# Substitutions in a nanobody against ribosomal protein bS20

Target, small ribosomal subunit protein bS20 from Acidobacteriota bacterium: MANIRSAEKQRRQAAKAQVRNRTGKSRLKSALKKARTAIAGGDTDINILRSGYSEIDKAARRGLIKNNTADRYKSRLAAAAKRVAK

Starting nanobody, numbered sequentially along the chain: EVQLVESGGGLVQTGGSLRLSCTASGSISSLVLMGWYRQVPGTQYELVAGIQLGGAIRYEDSVKGRFTISRDNAKNTLYLQMNSLKPEDTGMYYCAGASASSSSASWGQGTQVTVSS

Predicted structure:
């Protein structure tokens, strides 16, 4: 009976972690889309990049993405500001 | 880390002109967003004019048509040409930039602009 309760607790904890990870990744994706859309529309406020970088760094600290992925996301976010304006 | 130094501020009469310069210690091409910000003591900073590395430009509504931002990557310098100055333009002007690789911004020390009536 004790082993059955321990196994059930482990299943509940894994399910909670799975939801938390899915929610965290969705939050990051939304923040990146918002920042990229603003920059692509010509916004020039430096806080747009700082906010996007903060969300990327938060996700990396929580283990939702690897450090190489975080670096790539930062490079992509900045790339919209490098695009030649018409 | 890129260091930014502003110059060109001063005292001018209403209707006068000033040209602000912001010189970088490293390549300003590493700053994908740059801008001029201003503050009257006791207030929050406001973005006056900004420029993306790719050339997109934005102005605060109250300076549009009077101020012109430009950057010269070869001279590592950002400029703000300020024409038809008004007393409301008085304040400390700061140059700021954000790089592709850093979560922190680079800020200059500021240059004072005072427009007398």
């Amino acid at each position: 009976m004790a082993n059955i309760r321990s196994a059930e607790k482990q299943r509940r904890q894994a399910a909670k972690a799975q939801v938390r990870n899915r929610t965290g990744k969705s939050r990051l994706k939304s923040a990146l889309k918002k920042a990229r859309t603003a920059i692509a529309g010509g916004d020039t406020d430096i806080n747009i990049l700082r906010s996007g970088y903060s969300e990327i760094d938060k996700a990396a600290r929580r283990g939702l993405i690897k450090n190489n992925t975080a670096d790539r996301y930062k490079s992509r976010l900045a790339a919209a500001a490098k695009r030649v304006a018409k | 880390e890129v260091q930014l130094v502003e110059s060109g501020g001063g005292l001018v009469q209403t209707g006068g002109s000033l040209r602000l310069s912001c010189t970088a210690s490293g390549s300003i091409s590493s700053l994908v967003l740059m801008g001029w910000y201003r503050q009257v003591p006791g207030t929050q900073y406001e973005l006056v004019a900004g420029i993306q590395l790719g050339g997109a430009i934005r102005y605060e509504d109250s300076v549009k048509g009077r101020f012109t931002i430009s950057r010269d990557n070869a001279k590592n310098t950002l400029y703000l040409q300020m024409n038809s100055l008004k007393p409301e333009d008085t304040g400390m002007y700061y140059c700021a930039g954000a790089s592709a690789s850093s979560s922190s911004a680079s800020w200059g020390q500021g240059t004072q602009v005072t427009v007398s009536s």

All structures and binding outcomes here were computed, and none was tested by experiment.

1. Following S103D, the target was predicted to be bound far worse than by the starting design, which remained the parent sequence. S103, in CDR3, had rested against target Y53; with aspartate there, the nanobody could not be placed reliably. A carboxylate is costly to strip of water, and may have been poorly tolerated so close to the interface.

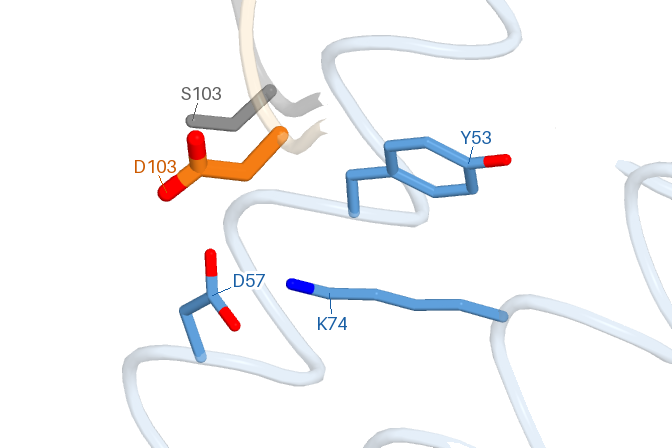
S103D with target Y53, D57 and K74, showing the old side chain in gray, the new one in orange and the target's residues in blue. Each close-up shows one of several predicted models, with close polar atoms joined by dashes; the text follows the consensus of the predictions, so the two can differ.

2. Under L31F and S104R together, the modelled interface became stronger, and both substitutions entered the parent sequence. Neither position 31 in CDR1 nor 104 in CDR3 touched the target consistently, before or after. The contacts therefore did not explain the gain, and neither substitution could be credited alone.

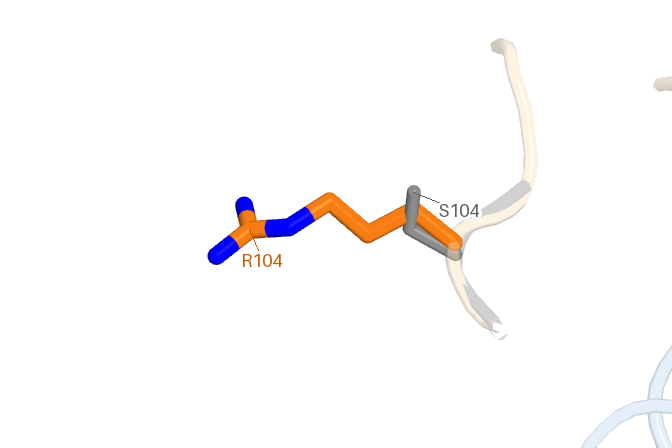
S104R, with no target residue near enough to draw.

3. With A96K and S99K made in CDR3, predicted binding was severely compromised, and the pair was dropped. In the parent sequence, A96 had grazed target I46, and S99 target L49 and Y53. The variant had no dependable binding mode. Long, charged lysines probably suited this largely hydrophobic surface poorly, though either could have been responsible.

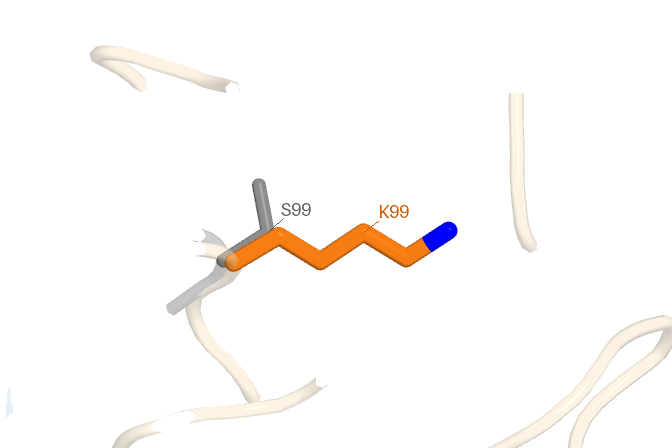
S99K laid onto the earlier design's pose, with no target residue near enough to draw.

4. G97R on the binder sent predicted binding far below that of the parent sequence. The CDR3 glycine had lightly touched target I46, whereas the arginine variant gave no convincing complex. Since binder Y37, A98 and W107 also gathered around that isoleucine, there was probably little room for a large, charged side chain.

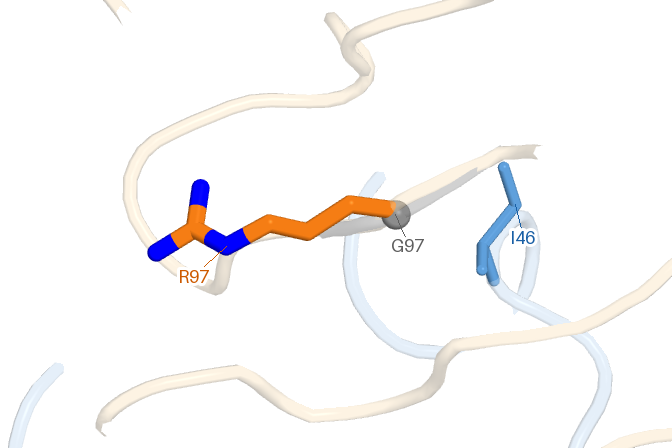
G97R laid onto the earlier design's pose, with target I46.

5. When S102F was applied, binding was predicted to strengthen, and the substitution joined the parent sequence. Serine and phenylalanine alike only brushed target Y53, so the contact changes lay outside this CDR3 position. Binder L33 gained packing against target T44, binder Q52 against target V84, and binder L53 against target A85. Meanwhile, binder V32 lost its packing on target A78 and K82, and binder L33 on target A81. The ring may have acted indirectly, reseating the nanobody toward the end of the target's last helix.

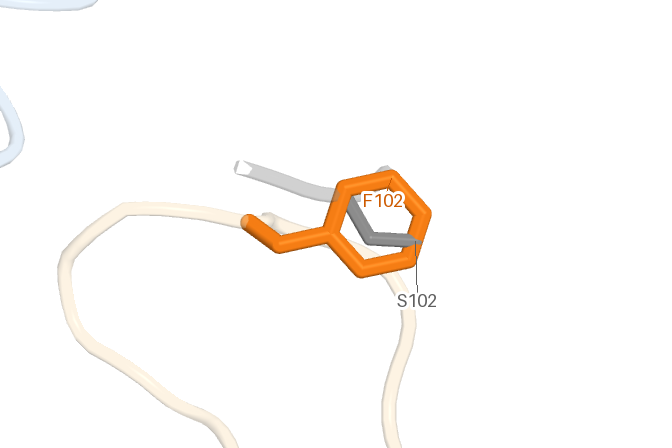
S102F, with no target residue within drawing distance.

6. Following L53I, the target was expected to be bound far worse than by the parent sequence, so leucine stayed. L53, in CDR2, had lain against target A85, and the isoleucine variant could not be positioned with confidence. The two residues match in size and are both hydrophobic, which pointed to shape: isoleucine branches next to the backbone and may have strained this turn.

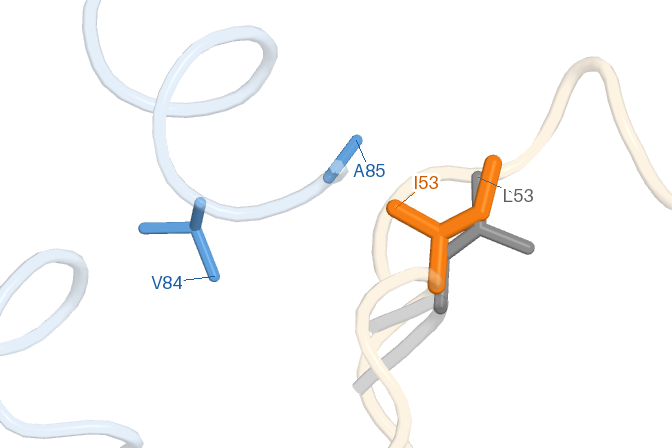
L53I with target V84 and A85.

7. Under G54L, the modelled interface became much weaker, and glycine was kept. G54, in CDR2, had formed a backbone-to-backbone hydrogen bond with target V84; with leucine, no reliable arrangement emerged. Such a bond needs no side chain, but it may have depended on a conformation or a close approach that glycine allows most easily.

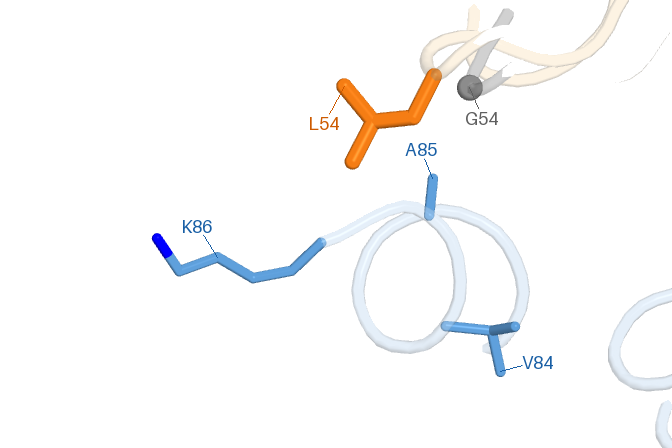
G54L with target V84, A85 and K86.

8. With G97D made, predicted binding was badly compromised relative to the parent sequence. The glycine's glancing contact with target I46 gave way to an uncertain placement of the whole nanobody. Both charges had now failed here, suggesting that the trouble was added bulk, burial of any charge, or lost backbone freedom.

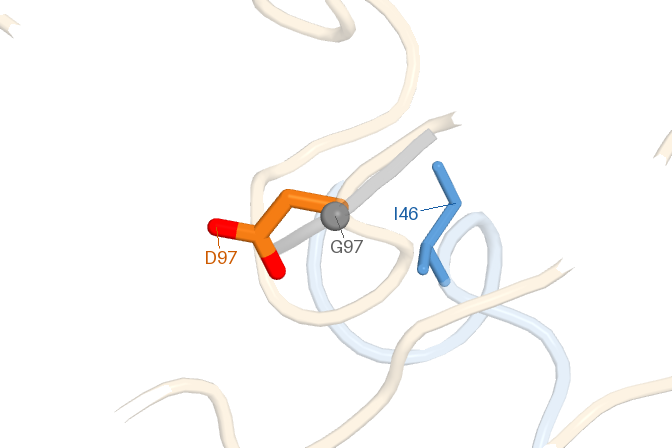
G97D superimposed on the earlier design's pose, with target I46.

9. G50S on the binder brought predicted binding down sharply and was not retained. G50, at the start of CDR2, had only just reached target T44, and the serine variant yielded no trustworthy complex. So faint a contact hardly explained the loss; tight local packing or a backbone preference for glycine might have.

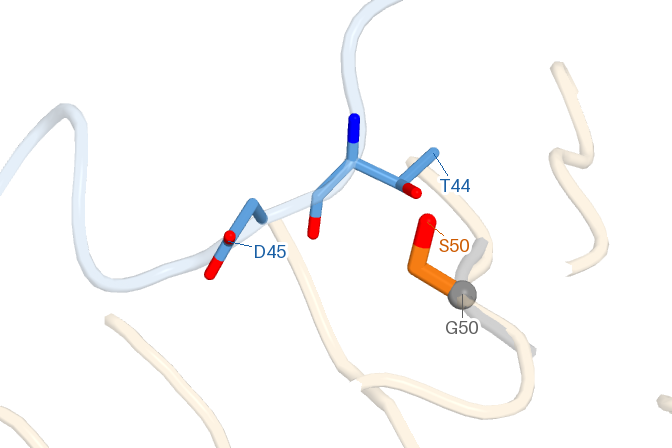
G50S laid onto the earlier design's pose, with target T44 and D45.

10. When G54M was applied, the computed hold on the target weakened greatly against the parent sequence. Where glycine had supplied the main-chain hydrogen bond to target V84, methionine left the binding mode unresolved. A flexible, unbranched side chain had thus failed as leucine did, supporting the idea that this turn needed glycine.

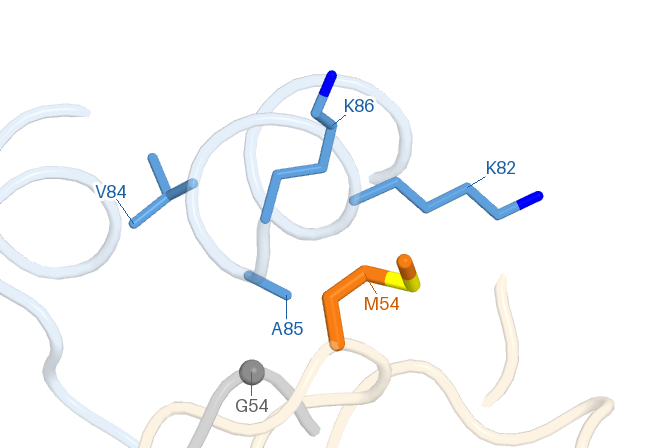
G54M with target K82, V84, A85 and K86.

11. Following L33F, the target was predicted to be bound much less well than by the parent sequence. L33, in CDR1, had nestled among target T44, I46 and L49, but the phenylalanine variant found no dependable fit. Hydrophobicity was preserved, so the likelier problem was a rigid ring too large for a site that accommodated leucine.

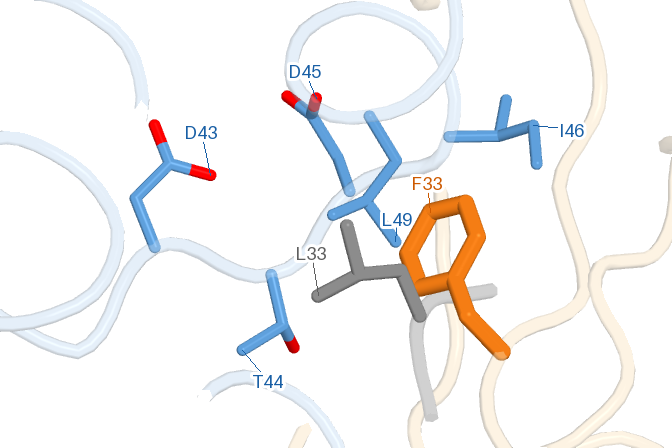
L33F with target D43, T44, D45, I46 and L49.

12. Under V32D, the predicted interface became far weaker, and valine stayed. V32, in CDR1, had packed against target A81 and V84, and no credible complex formed with aspartate. Those nonpolar side chains offer a carboxylate no hydrogen bonds, so the substitution probably traded useful packing for an uncompensated charge.

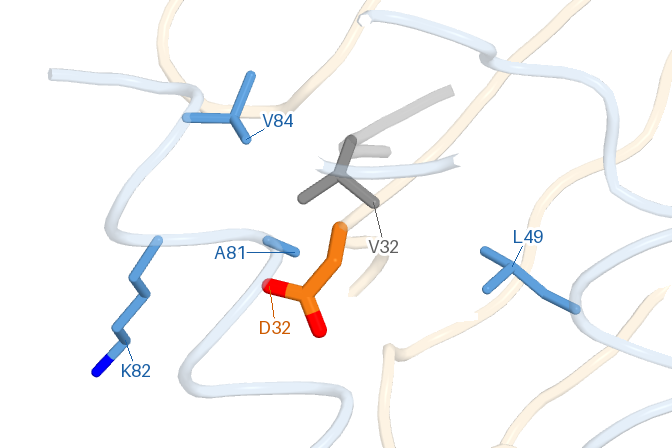
V32D with target L49, A81, K82 and V84.

13. With S103D made again, now in the updated parent sequence, predicted binding was heavily compromised, and serine was kept. S103 by now had no persistent target contact. D103 skimmed target Y53, while binder A100 lost its packing against target A81. With no serine contact to lose, the aspartate itself seemed responsible, perhaps by disturbing how CDR3 sat.

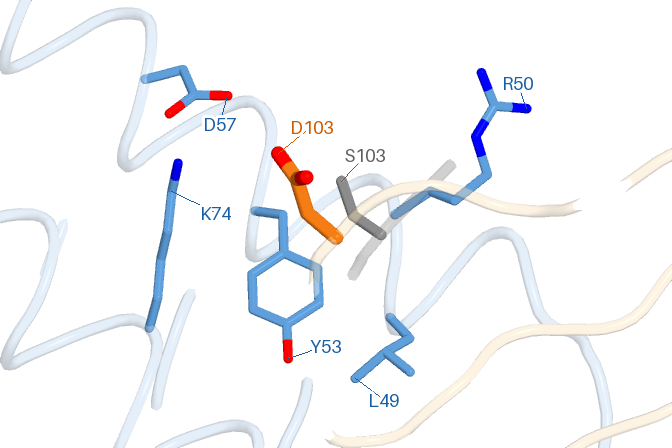
S103D with target L49, R50, Y53, D57 and K74.

14. A100V on the binder left computed binding far below that of the parent sequence. A100, in CDR3, had hydrogen-bonded through its backbone to target Y53 and fitted against target A78, A81 and K82. Valine kept only the A78 packing, and the bond between binder G54 and target V84 also disappeared. The extra methyl groups probably wedged the nanobody away from the helix.

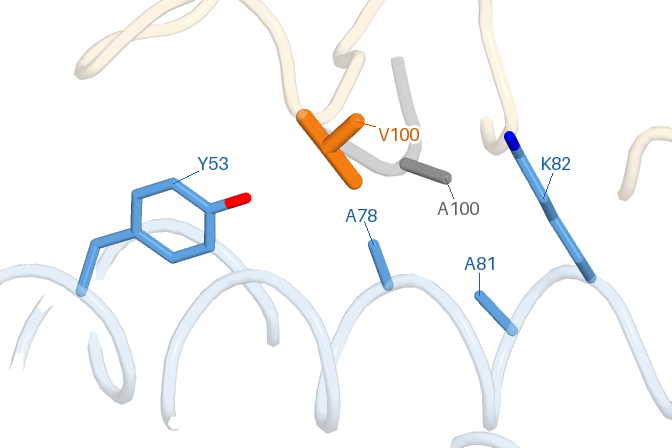
A100V with target Y53, A78, A81 and K82.

15. When A100F was applied, binding was expected to weaken drastically, and alanine remained. In place of its hydrogen bond to target Y53 and its close fit on target A78, A81 and K82, there was no well-defined complex. Together with the valine result, this suggested room for only a very small side chain.

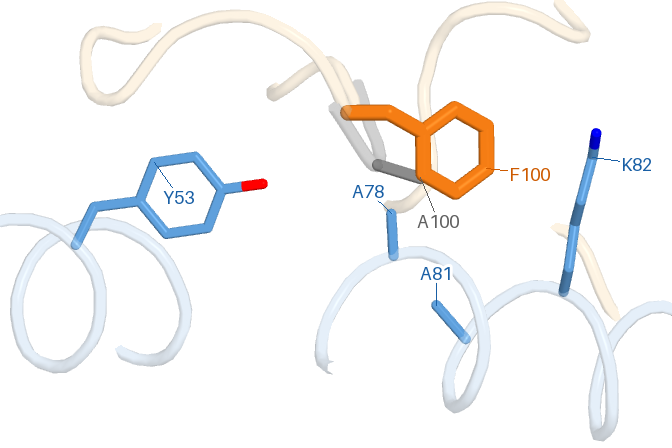
A100F with target Y53, A78, A81 and K82.

16. Following L33Q and I51Q, the target was predicted to be bound far worse, and neither was carried forward. L33 had sat against target T44, I46 and L49, while I51, in CDR2, had made marginal contact with target T44. The variant could not be placed reliably. Polar amides may have spoiled the hydrophobic packing at 33 or the nanobody's own structure around 51; this step could not separate the two.

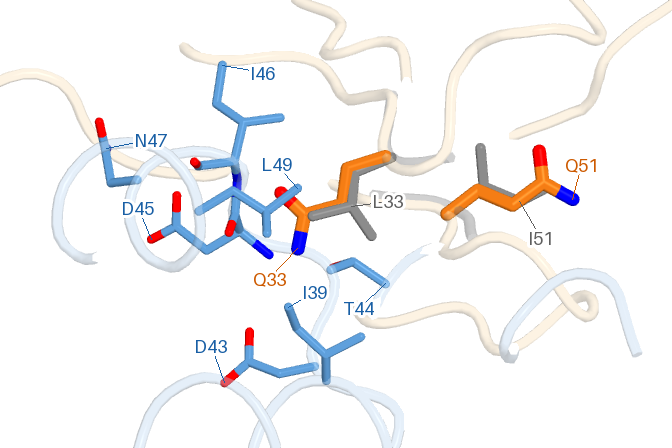
L33Q and I51Q laid onto the earlier design's pose, with target residues including T44, I46 and L49.

17. Under A56G and S99H, the modelled interface became much weaker than that of the parent sequence. A56, in CDR2, had brushed target G42 and T44, and glycine kept only the touch on T44. S99 had grazed target L49, whereas histidine made no lasting contact. Elsewhere, binder G54 lost its hydrogen bond to target V84, binder R58 its packing on target G42, and binder A100 its packing on target A81. One or both substitutions apparently shifted residues that mattered more.

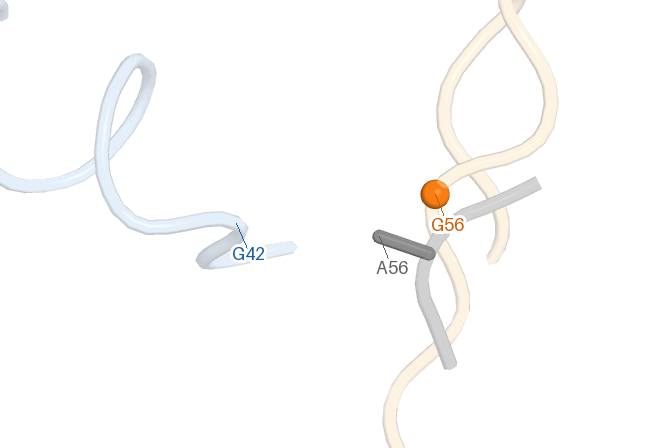
A56G with target G42.

The best design came from step 5 and carried L31F, S102F and S104R. It was predicted to bind far better than the starting nanobody, although confidence in its interface was only moderate.

Final sequence: EVQLVESGGGLVQTGGSLRLSCTASGSISSFVLMGWYRQVPGTQYELVAGIQLGGAIRYEDSVKGRFTISRDNAKNTLYLQMNSLKPEDTGMYYCAGASASFSRASWGQGTQVTVSS

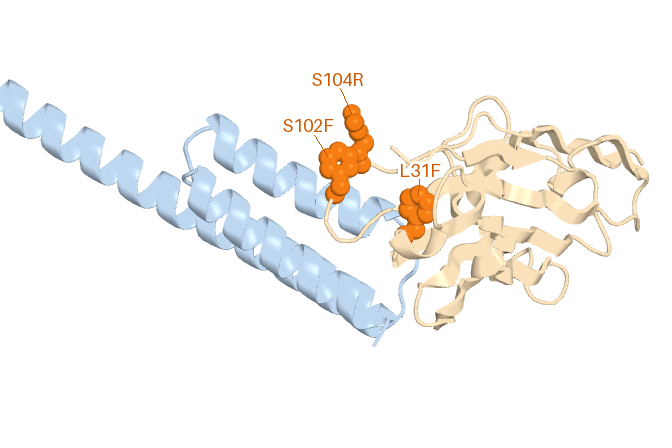
The whole final complex, with the target pale blue, the binder pale orange and the side chains that differ from the start as orange spheres.

The predictions favored a binder that engaged two neighboring parts of the target. The first ran from target I39 to L49, across a loop. There, binder L33, Y37, A98 and W107 surrounded target I46 with nonpolar surface, and binder L47 lay against target D45. Polar side chains supplied the hydrogen bonds: binder Y37 to target D45 and the I46 backbone, binder Q52 to the backbone of target I39 and D43, and binder R58 to that of target G41. Of these binder positions, only 33 was varied, so the others' importance rested on their modelled contacts.

The second part was the target helix from A78 to A85. Here the predictions favored compact, closely fitting binder residues: valine at 32, leucine at 53, glycine at 54 for the backbone bond to target V84, and alanine at 100, whose backbone also bonded to target Y53.

They disfavored extra bulk at binder positions 33 and 100, branching near the backbone at 53, aspartate at 32 or 103, and every replacement tried for G50, G54 and G97. Even faint contacts did not mark a position as free to change. The predicted gains came from larger side chains at certain loop positions with little or no target contact, while the residues carrying the interface stayed unchanged.